Biochemist: The target is a PqqD family protein from an Oscillospiraceae bacterium: MKLKYNFVMNKVADKTVAVAVGDDLANFGGFIKMNDTGAFIFGLLKKDITKEEIINAVMNEYEGVTKPEAEASVSEFLDQLKQSDVIE

The starting antibody Fv, numbered sequentially along each chain, is: VH: QVQLQQPGTDLVKPGASVKLSCKASGYTKKFLMFHWVKQRPGQGLEWIGNIETLFGDPNQNEKFKNKATLTVDKSSSTAYMHLSSLTSEDSAVYYCAILIGQVLYWGQGTTLTVSS VL: DIVMTQSQKFMSTSVGDRVSVTCKASQNVNNRVAWYQQKPGQSPKALIYSASNRASGVPDRFTGSGSGTDFTLTISDVQSEDLTEYFCEQLYSLSSTFGGGTKLEIK

Here is the predicted structure of the unmutated complex.
């Protein structure tokens, strides 16, 4: 699975903001505001990646996160992106 | 073509609340960013806030933090603005708009009249 | 908040003239400025995006210019239907802001 558009991500205060760039500006206007965990997952989706690989990356990046917690959080985030047609 | 459907008028009493709606149609993308704008008679455009349909996390003008609450319904592509504790200062046209590319495309607005 | 200032609330012009409406941002907004036309009793209509790009269906007589803090909407060969109000908007920050508006009137 992979993001449909090319995004640039920038930190704005305590949030990360993603905006489409290049030819994708015509197809994706506006911005996506995310917390740190969301931004980490979103960044991984810039390249084709599996759900299991994302879960493993989250567990390696964030100390004290259990596998069930990572699975639930990643699943919810990916479902939101799928419902908004932001990932393939 | 994209269309934004807003109710044309609403008449309310001081102290009441109102929930204004803005339905997007004719736009096939599921990610939408809505903006709300206030315009009092003979006055300029005042940005209230925006909200997108992915996470529903609004950004609002500080002036409206205690006046307006923005929500979205992703399944119906509809944005809502709840205005509370209405006074005559809230009498205005309230526009919704969606961001397509890097510019707003506007609805026809709802004329809200707050009168005793 | 980023303040957008249109220093002229009213400007007088004649049909066939060239007129320039200015907008100044209180800080750098790159090219993230849009211009809108609003006729009496109507909603705003998109004219310019990204400081200098015409929106779809906008006549060539409308041109936008500027970057950073200083932005200009120029109308060449002014038509009678152009004698109305114009607003700039910054879309640089998460919280957008509008200029106060400039009304073009017949001289």

Structural biologist: Every structure here is modelled, and every verdict on binding is a prediction drawn from that model rather than a measurement.

Biochemist: With H: and L: marking the antibody's chains and target residues unprefixed, how does H:p.Lys29Ser + H:p.Asp57Tyr fare?

Structural biologist: It ranks higher than the start and becomes the current lead. In CDR-H1, H:Ser29 gives up the lysine's hydrogen bonds to Asn27. In CDR-H2, H:Tyr57 trades a salt bridge with Lys33 for packing against Lys15, Lys33 and Met34. An aromatic ring can lie along lysine's hydrocarbon stem, which may help, though neither mutation is isolated.

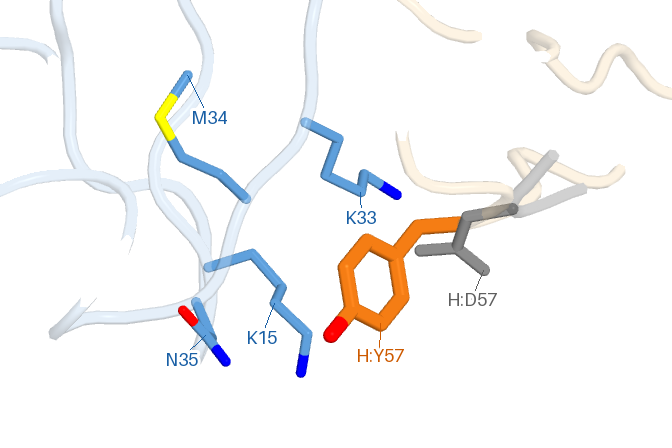
H:p.Asp57Tyr beside Lys15, Lys33 and Met34, with the old side chain gray, the new one orange and target residues blue. Throughout, dashed lines are the polar contacts of just the one model drawn; the text goes by what most predictions agree on, which may be fewer bonds.

Biochemist: What about H:p.Lys30Leu + H:p.Tyr57Trp?

Structural biologist: That ranks far lower than the current lead, with no reliable binding pose. H:Lys30 lies against the helix residues Gln83 and Ser84. Leucine may suit that polar surface poorly, or tryptophan may be too bulky beside Lys33.

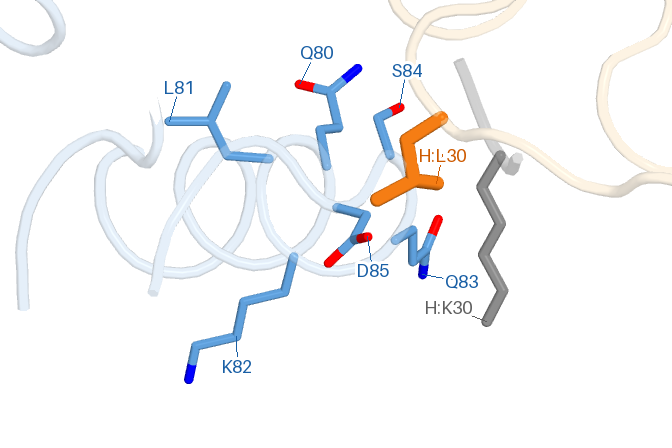
H:p.Lys30Leu overlaid on the earlier pose, near Gln83, Ser84 and Asp85.

Biochemist: And L:p.Ser93Gly, in CDR-L3?

Structural biologist: The ranking is essentially unchanged, so the current lead stays. Serine and glycine both only graze Phe31, suggesting that the hydroxyl contributes little.

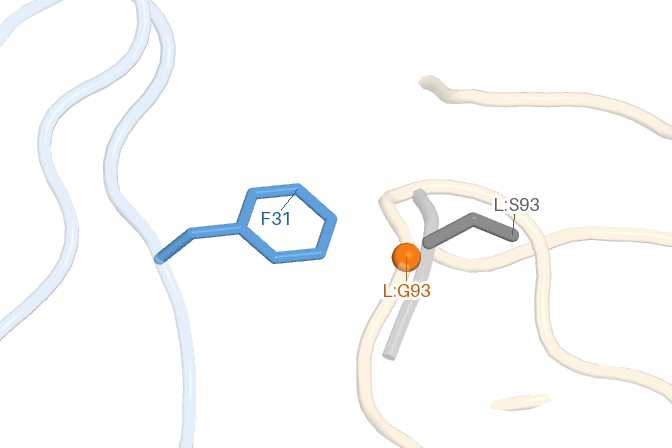
L:p.Ser93Gly next to the target's Phe31.

Biochemist: In the same loop, what does L:p.Tyr92Leu + L:p.Ser93Trp + L:p.Leu94Trp do?

Structural biologist: It ranks much lower, and the model cannot place the antibody convincingly. In the current lead, L:Tyr92 and L:Ser93 just brush Phe31, while L:Leu94 rests on Val12, Val17 and Phe31. Adjacent tryptophans could crowd this hydrophobic patch, but losing the tyrosine might also disturb the loop.

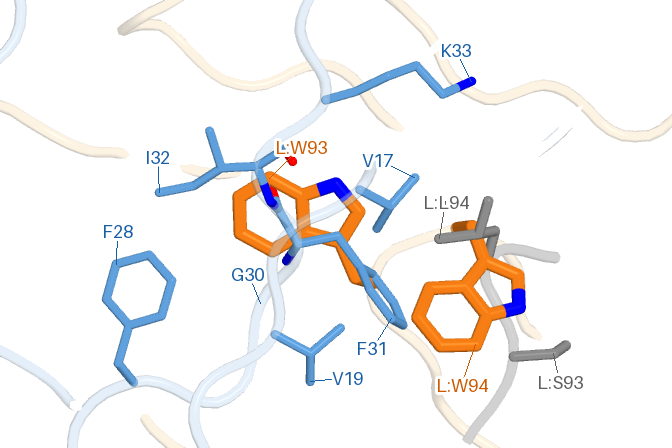
L:p.Ser93Trp + L:p.Leu94Trp superimposed on the earlier pose, near Val17, Val19 and Phe31.

Biochemist: How does H:p.Phe55Tyr + H:p.Tyr57His + H:p.Leu99Ser compare?

Structural biologist: Far lower, without a dependable pose. H:Phe55 normally nestles among Ile32, Met34, Phe77, Gln80 and Leu81, a largely nonpolar site where an added hydroxyl might lack a partner. The other mutations shrink the side chains covering Lys33 and, from CDR-H3, Gly29, so the cause is unresolved.

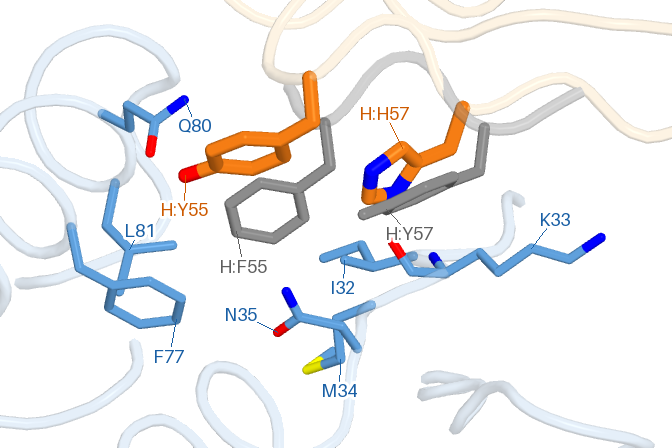
H:p.Phe55Tyr + H:p.Tyr57His laid over the earlier pose, with Ile32, Lys33, Met34 and Phe77.

Biochemist: Where does H:p.Lys30Gly + H:p.Phe31Leu + L:p.Leu91Ile land?

Structural biologist: About level with the current lead, which we keep. H:Gly30 loses most of the lysine's contact with Gln83 and Ser84. H:Leu31 retains the packing on Phe28 and Ile32, adding Val86 and a backbone-to-backbone hydrogen bond with Ser84. L:Ile91 skims Phe31 just as leucine does. Gains and losses may cancel.

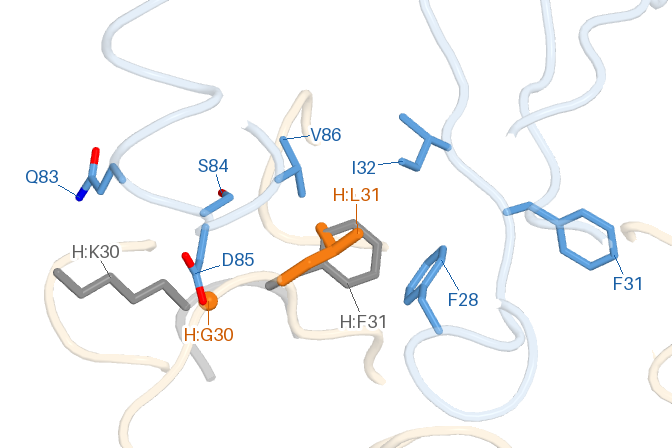
H:p.Lys30Gly + H:p.Phe31Leu beside Phe28, Ile32, Ser84 and Val86.

Biochemist: What comes of H:p.Met33Leu + H:p.Leu54Thr + L:p.Ser93Thr?

Structural biologist: This design ranks higher, and all three mutations enter the current lead. H:Thr54 gives up leucine's packing on Gln80 and Leu81 but keeps Ile32 and Ser84, now hydrogen bonding to that serine. Threonine's methyl and hydroxyl plausibly suit this boundary between nonpolar and polar surface. H:Leu33 keeps Phe31 but loses Gly30, and L:Thr93 has no lasting contact. H:Asn50 and H:Glu52 also settle against Phe31. No single mutation can take the credit.

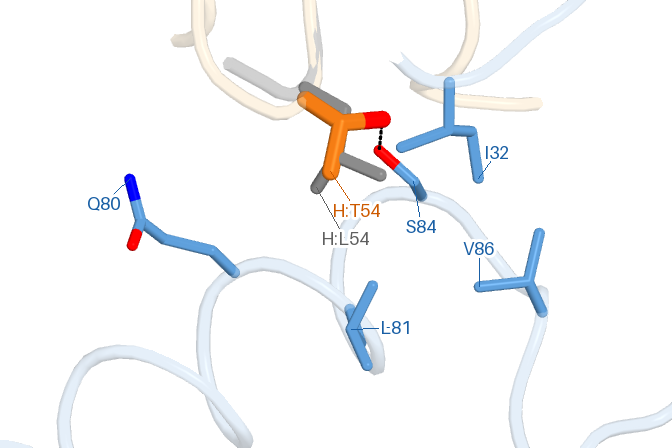
H:p.Leu54Thr with Ile32, Gln80, Leu81 and Ser84.

Biochemist: From there, how about H:p.Phe31Ile + H:p.Phe55Leu + H:p.Gly101Ala?

Structural biologist: It falls far lower, and no trustworthy pose emerges. The design removes the H:Phe31 ring from Phe28, Phe31 and Ser84, and the H:Phe55 ring from its hydrophobic site, which leucine may underfill. It also adds a methyl near Gly29, where the CDR-H3 glycine might be needed for flexibility.

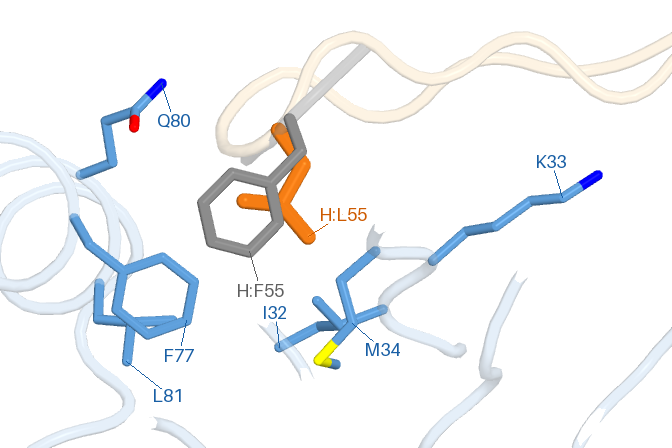
H:p.Phe55Leu overlaid on the earlier pose, among Ile32, Met34, Phe77 and Leu81.

Biochemist: And H:p.Lys30Ser + H:p.Leu33Tyr?

Structural biologist: Much lower, with the pose uncertain. H:Lys30 now only grazes Gln83, whereas H:Leu33 sits against Phe31. I suspect tyrosine is too large for a space that accepts methionine or leucine, though the serine is not cleared.

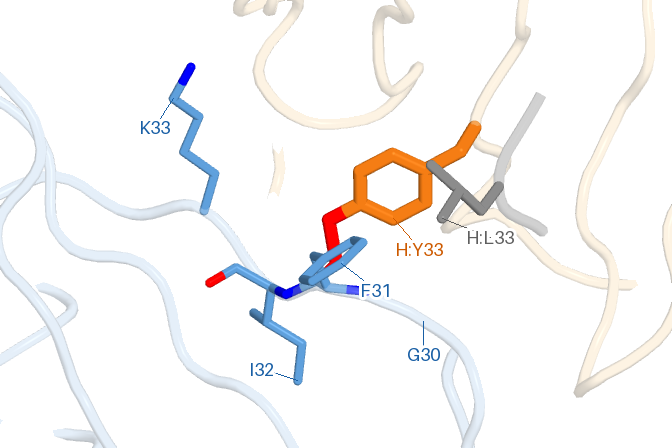
H:p.Leu33Tyr near Gly30, Phe31 and Ile32.

Biochemist: What happens with H:p.Phe55Arg + H:p.Asn59Tyr?

Structural biologist: The design ranks far lower and has no convincing placement. Arginine would bring a charge into the nonpolar surroundings of H:Phe55, while tyrosine replaces the small amide through which H:Asn59 hydrogen bonds to Lys33. Either could be costly.

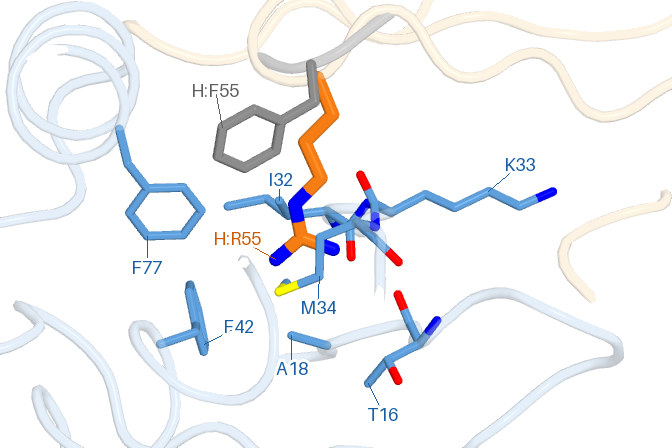
H:p.Phe55Arg superimposed on the earlier pose, near Ile32, Met34, Phe42 and Phe77.

Biochemist: What does H:p.Glu52Asp do alone?

Structural biologist: It ranks far lower, leaving no reliable pose. H:Glu52 lies along Phe31 and Ile32 and hydrogen bonds to the backbone of Lys33. Aspartate keeps the charge but is a methylene shorter, so reach probably matters: the carboxylate may fall short of the strand, with less side chain left for packing.

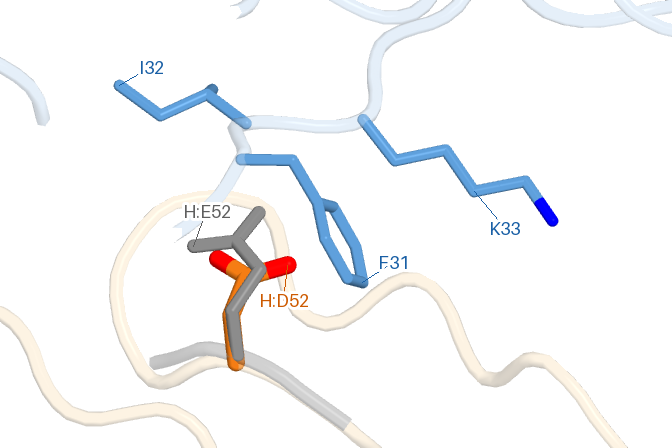
H:p.Glu52Asp laid over the earlier pose, beside Phe31, Ile32 and Lys33.

Biochemist: How is H:p.Phe55Gln + H:p.Asn59Tyr + H:p.Leu99Asn ranked?

Structural biologist: Far lower, again without a credible complex. Polar amides replace the hydrophobic side chains against Phe77 and Gly29, which could forfeit favorable burial. Tyrosine also displaces the asparagine bonded to Lys33, so these effects cannot be separated.

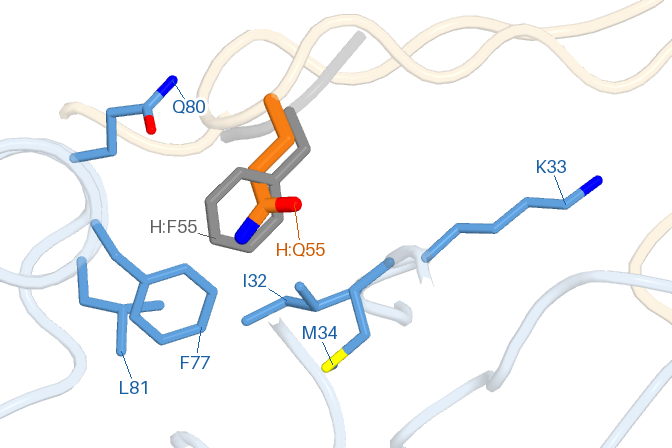
H:p.Phe55Gln overlaid on the earlier pose, among Ile32, Met34, Phe77 and Leu81.

Biochemist: And H:p.Asn50Asp + H:p.Glu52Asp + H:p.Thr54Val?

Structural biologist: This ranks much lower, and its pose is unresolved. H:p.Glu52Asp alone is enough for such a drop, so we learn little about its companions. In principle, H:Asp50 puts a charge beside Phe31, and H:Val54 lacks the hydroxyl that bonds to Ser84.

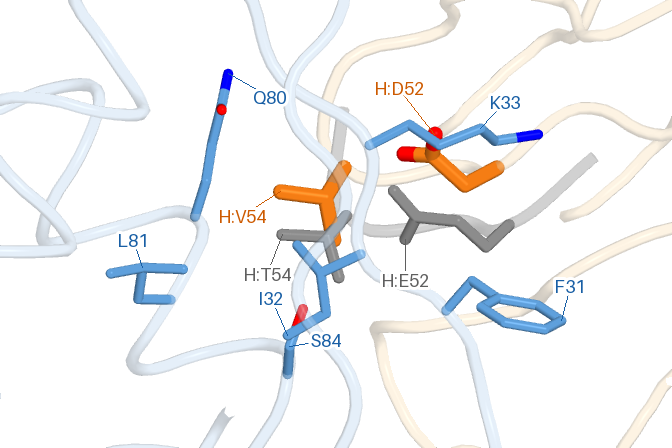
H:p.Glu52Asp + H:p.Thr54Val with Phe31, Ile32, Lys33 and Ser84.

Biochemist: What about L:p.Leu94His?

Structural biologist: It ranks higher and takes over as the current lead. Histidine keeps leucine's contacts with Val17 and Phe31 and also reaches Val12. Its compact, flat ring may cover this patch better, although leucine touches Val12 in an earlier design, so that contact is only a partial explanation.

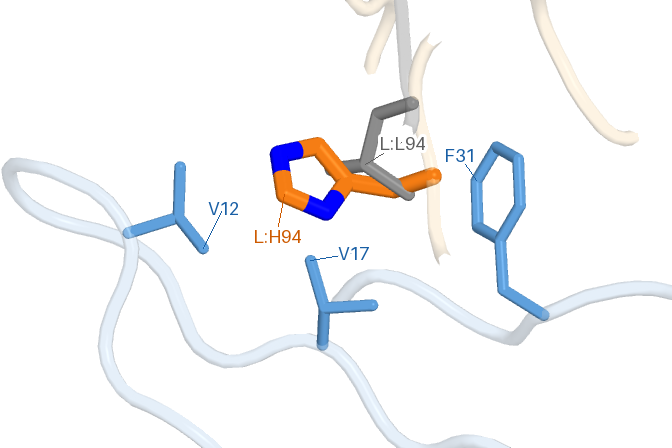
L:p.Leu94His with Val12, Val17 and Phe31.

Biochemist: How does H:p.Phe55Trp + L:p.His94Phe turn out?

Structural biologist: Far lower than the current lead, with no dependable pose. Both rings grow. Tryptophan may overfill the site between Ile32 and Phe77, while phenylalanine loses histidine's polarity beside Val12, Val17 and Phe31. The contacts cannot tell us which matters.

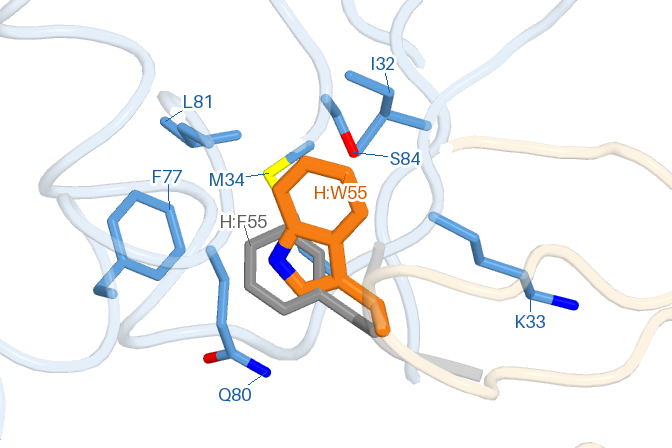
H:p.Phe55Trp superimposed on the earlier pose, near Ile32, Met34, Phe77 and Leu81.

Biochemist: Which design is best overall?

Structural biologist: The one carrying H:p.Lys29Ser + H:p.Met33Leu + H:p.Leu54Thr + H:p.Asp57Tyr + L:p.Ser93Thr + L:p.Leu94His. It ranks far higher than the start, and its predicted interface is confident.

Its sequence is: VH: QVQLQQPGTDLVKPGASVKLSCKASGYTSKFLLFHWVKQRPGQGLEWIGNIETTFGYPNQNEKFKNKATLTVDKSSSTAYMHLSSLTSEDSAVYYCAILIGQVLYWGQGTTLTVSS VL: DIVMTQSQKFMSTSVGDRVSVTCKASQNVNNRVAWYQQKPGQSPKALIYSASNRASGVPDRFTGSGSGTDFTLTISDVQSEDLTEYFCEQLYTHSSTFGGGTKLEIK

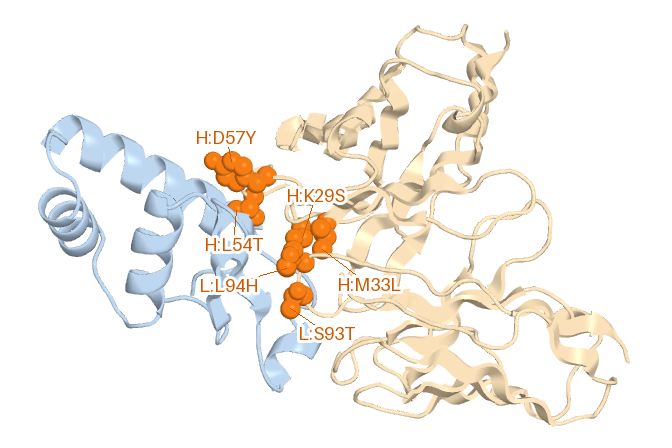
The whole final complex, with the target pale blue, the antibody pale orange and side chains that differ from the start as orange spheres.

Biochemist: So what does this target want from a binder?

Structural biologist: The predictions favor a close fit around its Phe31 to Met34 stretch and the nearby helix, carried mainly by CDR-H2. They favor H:Phe55 in the hydrophobic site, full-length H:Glu52 reaching the Lys33 backbone, and H:Tyr57 and H:Asn59 against Lys33. Small, polar H:Thr54 bonds to Ser84 and, in the final model, to Gln80 through a backbone hydrogen bond.

Around the target's Phe31, they favor moderate sizes, as in H:Leu33, H:Asn50 and L:His94. H:Phe31 covers Phe28, H:Leu99 and L:Arg32 meet Gly29, and framework H:Lys74 bonds to Gln83. L:Ser93 tolerates small replacements.

The clearest thing to avoid is shortening H:Glu52. Every design replacing H:Phe55 also ranks far lower, as does every design adding tryptophan at the interface or tyrosine in place of H:Leu33 or H:Asn59, though those warnings all come from combined mutations.